# Designing a minibinder against a Fur family regulator

Our target is a ferric uptake regulator of the Fur family, from Bacillota.

Target sequence: MRYSYQRQRILDYVSDSHAHPSAATVYDALRESMPRLSLGTVYRNLNQLSDAGRIRKIILPDGTCRFDGGMHPHSHIVCSGCGAILDVIPPELPELAAAVREQTGFTLDTFETVMHGRCPACQK

Starting binder: RLPPNAAAAFEEALRRLFGPRARIEIRAVGDDSLSATVRSDDPDDPFDVRARFVPQPGGRFRLSVKGYEELAKELFPDPRQ

Here is the predicted structure of the unmutated complex.
Amino acid sequence: MRYSYQRQRILDYVSDSHAHPSAATVYDALRESMPRLSLGTVYRNLNQLSDAGRIRKIILPDGTCRFDGGMHPHSHIVCSGCGAILDVIPPELPELAAAVREQTGFTLDTFETVMHGRCPACQK
Amino acid sequence: RLPPNAAAAFEEALRRLFGPRARIEIRAVGDDSLSATVRSDDPDDPFDVRARFVPQPGGRFRLSVKGYEELAKELFPDPRQ
């Protein structure tokens, strides 16, 4: 994914938000500082960020969507047999956030992990 | 059948999505639907998008914008027709 000033501002807003904003919400928040921004451009960038695993797109029952930048960092799994590296988008882990708060007092904003396992070819 | 204001309604919907500077070209498709291209050559925000104003059962119409389906549902939850 190429760097874009517009995309970075959109990513920053969603990543700093804990409210799962809609595209319209992101647009309303950014349009004063970015007056040439259109709603369609915001939506396109949100989809690109979601397709790249940088945020999560949540489809609601009515067919609309919301976006979540919370605990979805990029994580990796490394095959211990062949060294292949694949990206993994972990699920929301509220228990992890609670454990971090209990053990350290920190609010968990994000995390990244490197996991190790064996790919299907190496599991013979 | 296309109602007399169909092209104006289609353009209004596309302007809500893509802003006042987008170049919109609307064409008739048969007797009962419209298509559009929506383009920007702005180097900071280039795009080229296809859309349709698509007939629905019961004489209603649906806005279909390739790649923007969820957003269109948010802005236009009920077809006007």
């Amino acid at each position: 994914m190429r760097y874009s000033y517009q995309r970075q501002r959109i990513l920053d807003y969603v990543s700093d938000s804990h409210a799962h904003p809609s595209a319209a919400t992101v647009y309303d928040a950014l349009r004063e500082s970015m007056p040439r921004l259109s709603l369609g451009t915001v939506y396109r960038n949100l989809n690109q960020l979601s397709d790249a695993g940088r945020i999560r797109k949540i489809i609601l029952p009515d067919g609309t969507c919301r976006f979540d930048g919370g605990m979805h960092p990029h994580s990796h799994i490394v095959c211990s047999g062949c060294g292949a590296i694949l990206d993994v988008i972990p699920p929301e882990l509220p228990e992890l956030a609670a454990a971090v708060r209990e053990q350290t007092g920190f609010t968990l904003d994000t995390f990244e992990t490197v996991m190790h396992g064996r790919c299907p070819a190496c599991q013979k | 059948r296309l109602p007399p204001n169909a092209a104006a309604a289609f353009e209004e919907a596309l302007r809500r999505l893509f802003g006042p500077r987008a170049r919109i070209e609307i064409r008739a498709v048969g007797d009962d639907s419209l298509s559009a291209t929506v383009r920007s050559d702005d180097p900071d925000d280039p795009f080229d998008v296809r859309a349709r104003f698509v007939p629905q059962p019961g004489g209603r119409f649906r806005l279909s914008v390739k790649g923007y389906e969820e957003l269109a549902k948010e802005l236009f939850p009920d077809p006007r027709q």

Every structure and outcome we discuss is a computer prediction, and none is a measurement of binding.

## 1. D42R + D45N + E70M

We begin with three acidic binder residues. Asp42 forms a salt bridge with the target's Arg36, while Asp45 pairs with its Arg44 and hydrogen-bonds to Thr41. Glu70, in the binder's second helix, hydrogen-bonds to the target's Tyr43, pairs with Lys57 and rests against Ile59, Thr64 and Cys65.

Binding-wise, this variant is predicted to be severely impaired. No reliable complex emerges. Giving up three salt bridges is a plausible cause, though we cannot divide the blame.

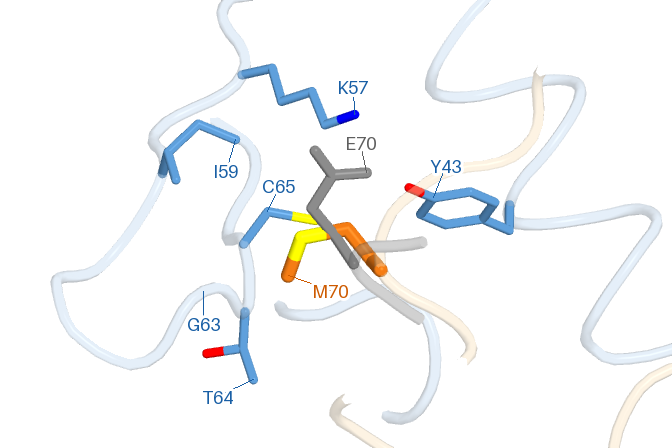
E70M laid onto the earlier design's pose near the target's Tyr43, Lys57 and Cys65, with the old side chain gray, the new one orange and target residues blue. Each close-up shows one of several predicted models, with close polar atoms joined by dashes; a bond that most other predictions lack is treated as absent in the text.

## 2. E69Q + L71Q

In the binder's second helix, Glu69 only grazes the target's Tyr43, whereas Leu71 lies against both Leu39 and Tyr43.

Modelled with the target, the variant seems a much weaker binder, with no dependable placement. I suspect a polar glutamine suits that hydrophobic patch poorly, but the two changes come together.

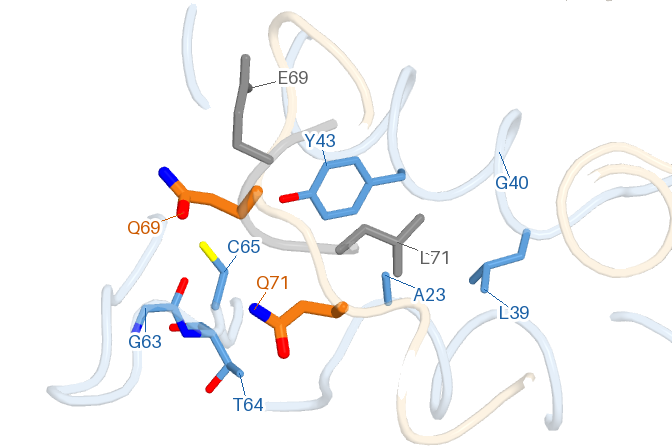
L71Q and E69Q, with the target's Leu39, Gly40 and Tyr43.

## 3. E70M

Now take the binder's Glu70 alone, with its polar links to the target's Tyr43 and Lys57.

Introduced into the binder, E70M sharply compromises predicted affinity. The model cannot settle on a complex, so this change is enough by itself. Methionine keeps a long side chain while offering nothing to replace the carboxylate's interactions.

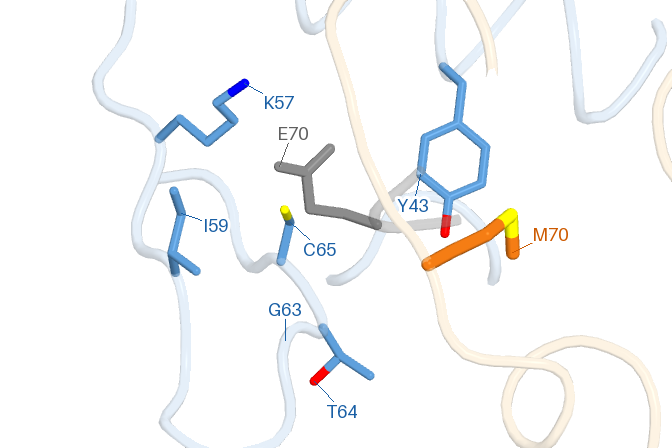
E70M beside the target's Tyr43, Lys57, Ile59 and Cys65.

## 4. E70S

The same glutamate, which reaches the target's Tyr43 and Lys57, becomes a small, polar serine.

Predicted binding is essentially unchanged, and we keep the starting design. Ser70 hydrogen-bonds to the backbone of the target's Gly63 and sits against Thr64. The salt bridge is apparently dispensable when the replacement is compact and finds a nearby partner.

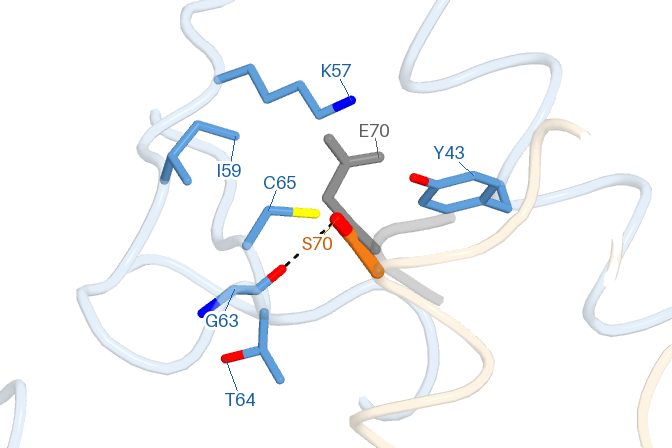
E70S, with the target's Tyr43, Lys57, Gly63 and Thr64.

## 5. R23E + G67E + Y68F

The binder's Arg23, on its first strand, has no lasting target contact. In a binder loop, Gly67 brushes the target's Tyr43 and Asn47, and Tyr68 lies across Gly40, Tyr43 and Arg44.

In the modelled complex, this looks like a far weaker binder, and its position is uncertain. Phenylalanine keeps the ring, so the missing hydroxyl could matter, but so could the lost glycine flexibility or the added negative charge.

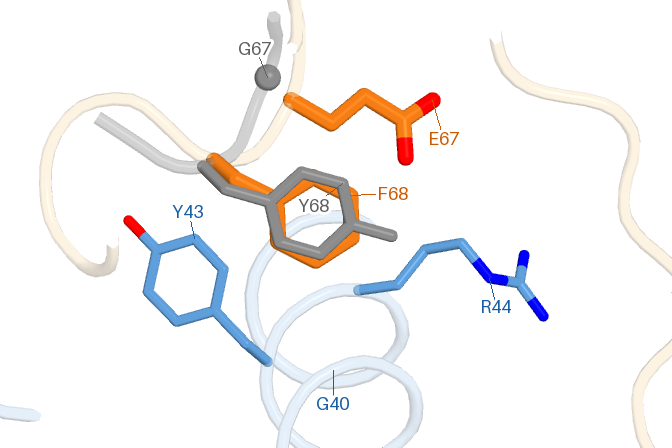
Y68F and G67E near the target's Gly40, Tyr43 and Arg44.

## 6. G19M + Y68D

Gly19, in a binder loop, just reaches the target's Ser38. The binder's Tyr68 covers the target helix at Gly40, Tyr43 and Arg44.

Together, these changes give a drastically lower predicted affinity and no trustworthy complex. Aspartate cannot supply a ring's broad surface, and replacing the glycine may also strain its loop.

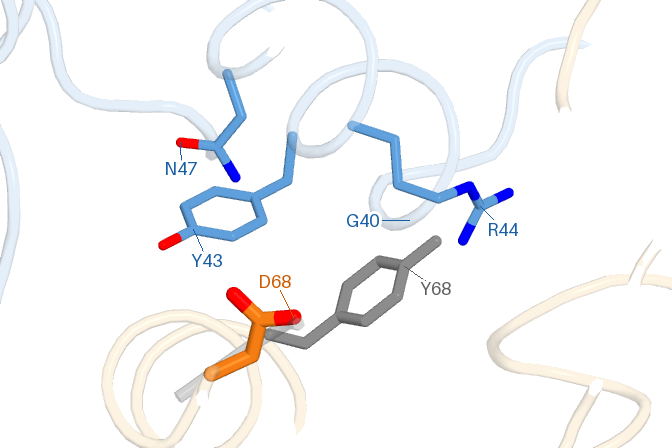
Y68D, with the target's Gly40, Tyr43, Arg44 and Asn47.

## 7. R16K + R21H + E70L

The binder's Arg16 skims the target's Leu39, and its Arg21 lies against the like-charged target Arg36. Glu70 still links to the target's Tyr43 and Lys57.

Binding is predicted to be badly impaired, with no convincing arrangement. Any relief of charge repulsion is not enough. Leucine may share methionine's difficulty at position 70, although it is not tested alone.

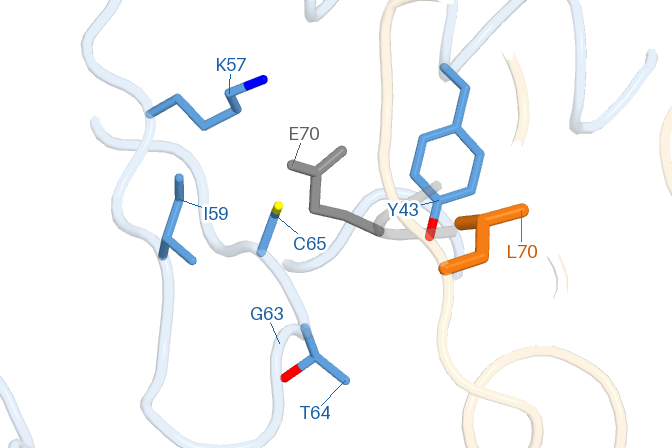
E70L among the target's Tyr43, Lys57, Ile59 and Thr64.

## 8. L71A + L75G

These two leucines sit a turn apart on the binder's second helix. Both touch the target's Leu39, and Leu71 also meets Tyr43.

The modelled variant appears to bind far more weakly and has no settled position. Trimming both side chains probably strips away the hydrophobic cover for the target's Leu39, and glycine tends to loosen a helix.

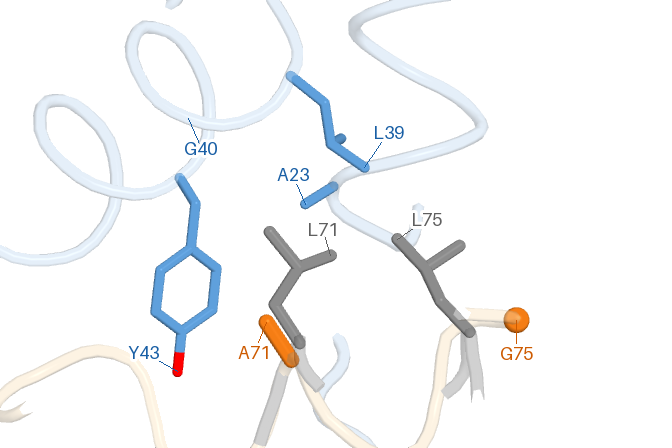
L71A and L75G facing the target's Ala23, Leu39 and Tyr43.

## 9. G67L + E70Y

Here both the binder's Gly67, lightly touching the target's Tyr43 and Asn47, and its Glu70, bonded to Tyr43 and Lys57, grow bulkier.

The pair greatly compromises predicted affinity, leaving no credible complex. Crowding around the target's Tyr43 is a reasonable guess, and either change could cause it.

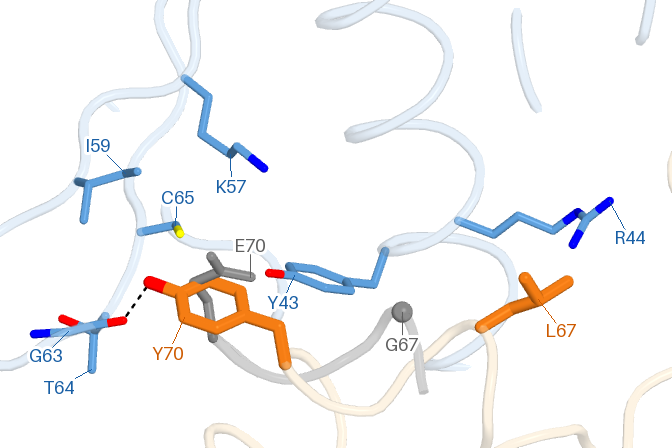
E70Y and G67L around the target's Tyr43, Arg44 and Lys57.

## 10. Y68M

This time the binder's Tyr68 changes alone, trading its ring against the target's Gly40, Tyr43 and Arg44 for a flexible chain.

Binding-wise, Y68M is predicted to be heavily impaired. The binder finds no reliable seat, so hydrophobicity alone seems insufficient. A flat ring may fit the surface left open by the target's glycine, although we have not separated the ring's role from the hydroxyl's.

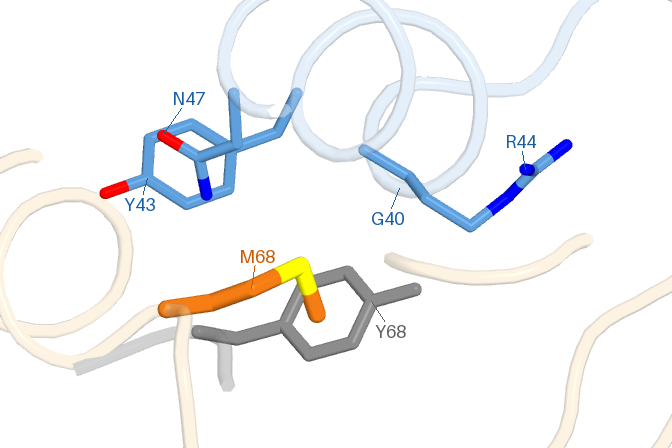
Y68M over the target's Gly40, Tyr43 and Arg44.

## 11. E70P

We return to the binder's Glu70, partner of the target's Tyr43 and Lys57, and substitute proline.

Modelled in complex, E70P is seemingly a stronger binder, and it becomes the running best. Pro70 nestles against the target's Thr64 and Cys65 without either polar link. Proline is often comfortable near the start of a helix, where it may steady the backbone. Like serine, it is also compact, which the unsuccessful methionine, leucine and tyrosine are not.

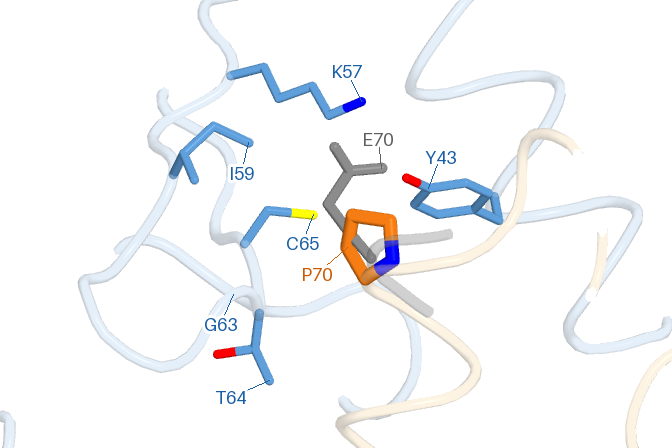
E70P, with the target's Tyr43, Lys57, Thr64 and Cys65.

## 12. K73R + R80P

Building on Pro70, we change the binder's Lys73, which rests on the target's Gly63, and Arg80, in the binder's tail with no steady target contact.

Predicted affinity is conserved, and neither change is kept. Arg73 touches the target's Thr64 as well as Gly63, while Pro80 stays clear. The added contact brings no evident gain in this pairing.

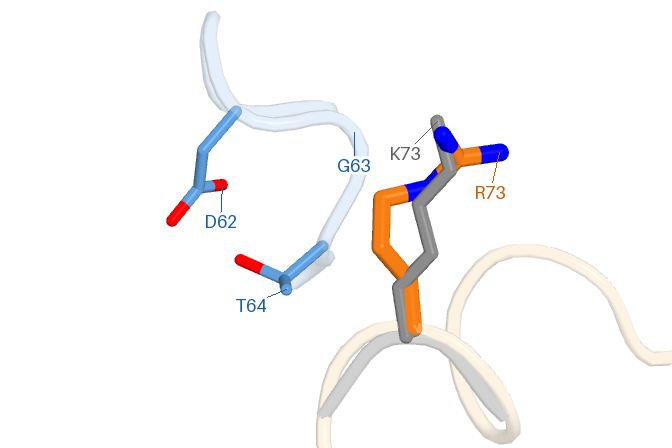
K73R beside the target's Asp62, Gly63 and Thr64.

## 13. A9R + K73R

The binder's Lys73, against the target's Gly63, again becomes arginine. Its companion is now Ala9, in the binder's first helix and without a stable target contact.

Predicted binding improves, and both changes join the running best. Arg73 again spans the target's Gly63 and Thr64, while Arg9 makes no lasting contact. The contacts do not explain the difference from the previous variant, and neither change has been tried alone.

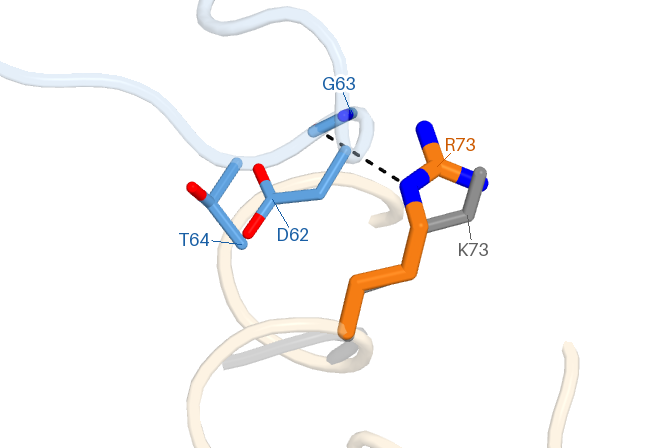
K73R, with the target loop at Asp62 and Gly63 and the adjoining Thr64.

## 14. S40P + R60D + A72V

None of these binder residues holds steadily to the target. Ser40 is in a loop, Arg60 in the fourth strand and Ala72 in the second helix.

The modelled variant seems a stronger binder, so we carry all three forward. Only Pro40 reaches the target, grazing Thr41, but its neighbours shift. The binder's Asp41 gains a salt bridge to the target's Arg36, and its Asp42 gains a backbone hydrogen bond to Gln6 and contact with Leu37.

There are losses too, including hydrogen bonds from the binder's Asp45 and Glu74 to the target's Thr41 and Ser22, respectively. Proline may favourably shape the acidic loop, but no single change can claim the credit.

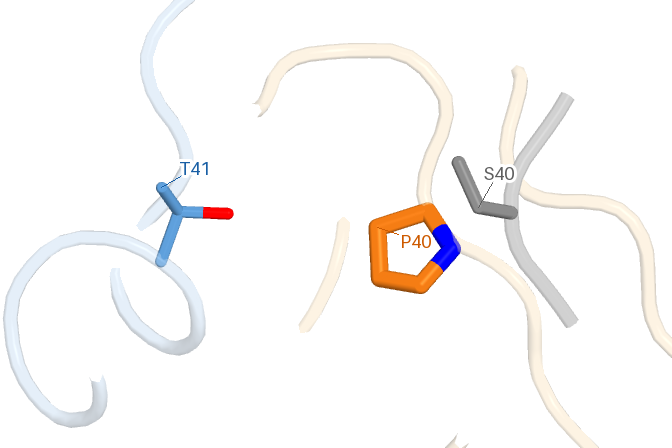
S40P next to the target's Thr41.

## 15. D44E + R80F

In the running best, the binder's loop residue Asp44 hydrogen-bonds to the target's Ser4 and to the backbone of Tyr5 and Gln6. The binder's Arg80 has no steady contact.

With these changes, predicted affinity stays about the same, and we adopt neither. Glu44 preserves the bonds to Ser4 and the target backbone and adds one to the target's Arg2, while the binder's Asp42 loses some contacts. Phe80 remains unengaged. Either acid can probably cap this target helix, where exposed backbone NH groups welcome a negative charge.

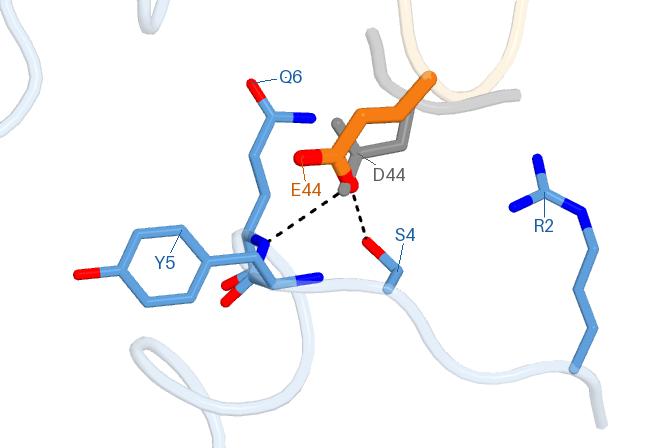
D44E, with the target's Arg2, Ser4, Tyr5 and Gln6.

## 16. D42S + P43Y + D44N

The binder's Asp42 now hydrogen-bonds to the target's Ser38, Thr41 and Gln6. Next along the binder loop, Pro43 brushes the target's Gln6 and Thr41, and Asp44 holds Ser4, Tyr5 and Gln6.

Binding is predicted to be severely impaired. Ser42 loses steady contact, Tyr43 of the binder only skims the target's Arg36, and Asn44 retains just a hydrogen bond to Gln6. The binder's Asp41 also loses its salt bridge. Removing two carboxylates and a proline likely undoes the loop's fit.

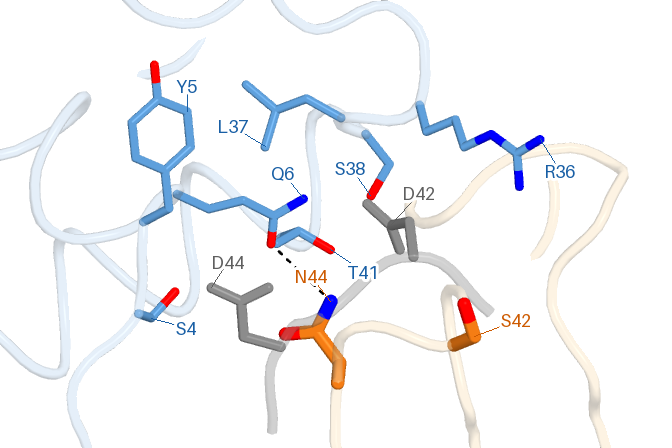
D44N and D42S near the target's Ser4, Gln6, Ser38 and Thr41.

## 17. L17E

Leu17, in the binder's first helix, makes a backbone-to-backbone hydrogen bond with the target's Gly40.

Modelled with the target, L17E seems a far weaker binder and yields no dependable complex. Glutamate has the same backbone atoms, so that bond does not explain the result. The charge may disturb the binder's own packing or sit poorly near the target's Leu39.

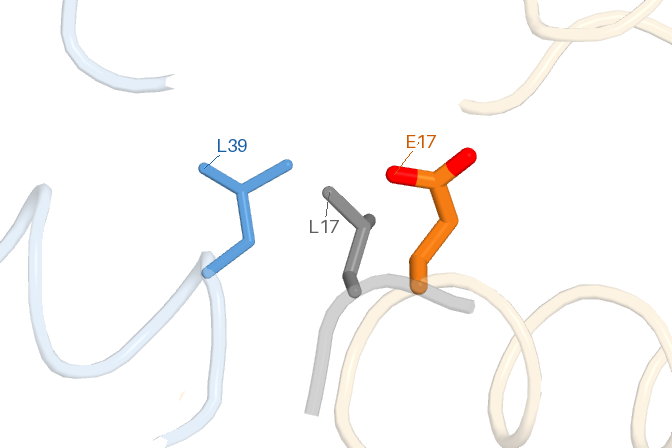
L17E laid onto the earlier design's pose, beside the target's Leu39.

## 18. D44T + P70L + E74Y

The binder's Asp44 engages the target's Ser4, Tyr5 and Gln6, and its Pro70 rests on Thr64 and Cys65. Its Glu74 now only brushes the target's Ser22, Ala24 and Thr64.

Predicted affinity falls steeply, and no reliable arrangement remains. Losing the capping acid and adding bulk at position 70 are both plausible causes, and we cannot exclude the new tyrosine.

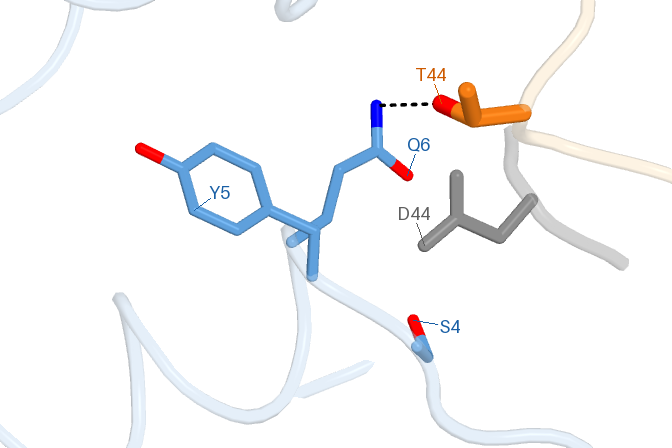
D44T, with the target's Ser4, Tyr5 and Gln6.

## 19. D44S

Here the binder's Asp44 changes alone, exchanging the carboxylate that binds the target's Ser4, Tyr5 and Gln6 for a hydroxyl.

Binding-wise, D44S is predicted to be impaired, and the running best stands. Ser44 merely grazes the target's Gln6 and Thr41, and nearby contacts rearrange without making up the loss. Since glutamate keeps the hydrogen bonds, serine probably lacks the necessary charge and reach.

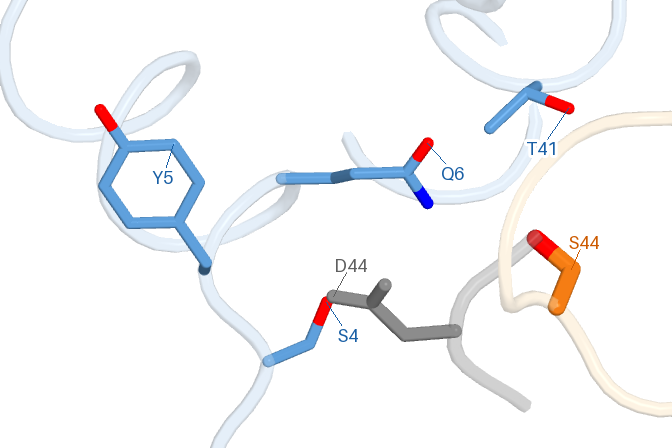
D44S near the target's Ser4, Tyr5, Gln6 and Thr41.

## What this target wants

The best design is variant 14, carrying A9R + S40P + R60D + E70P + A72V + K73R. It is predicted to bind far better than the start, with a confidently modelled interface.

Final binder: RLPPNAAARFEEALRRLFGPRARIEIRAVGDDSLSATVRPDDPDDPFDVRARFVPQPGGDFRLSVKGYEPLVRELFPDPRQ

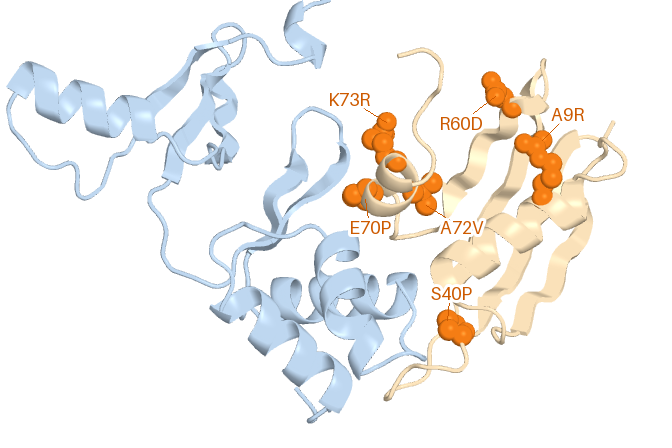
The whole final complex, with the target pale blue, the binder pale orange and side chains that differ from the start as orange spheres.

The predictions favor a hydrophobic centre. Keep the binder's Tyr68 over the target's Gly40 and Tyr43, Leu71 and Leu75 against its Leu39, and Leu17, whose backbone bonds to Gly40. The support is firmest for Tyr68 and Leu17, each changed alone.

On one side, they favor an acidic binder loop. Position 44 needs a carboxylate for the target's Ser4, Tyr5 and Gln6, while Asp42 bonds to its Ser38 and Thr41, and Asp41 and Asp45 pair with its Arg36 and Arg7. On the other, binder position 70 does best with a compact proline against the target's Thr64 and Cys65, and tolerates serine.

What the predictions discourage is a large hydrophobic side chain at binder position 70, a negative charge at 17, replacing Tyr68, trimming the helix leucines or neutralizing the acidic loop.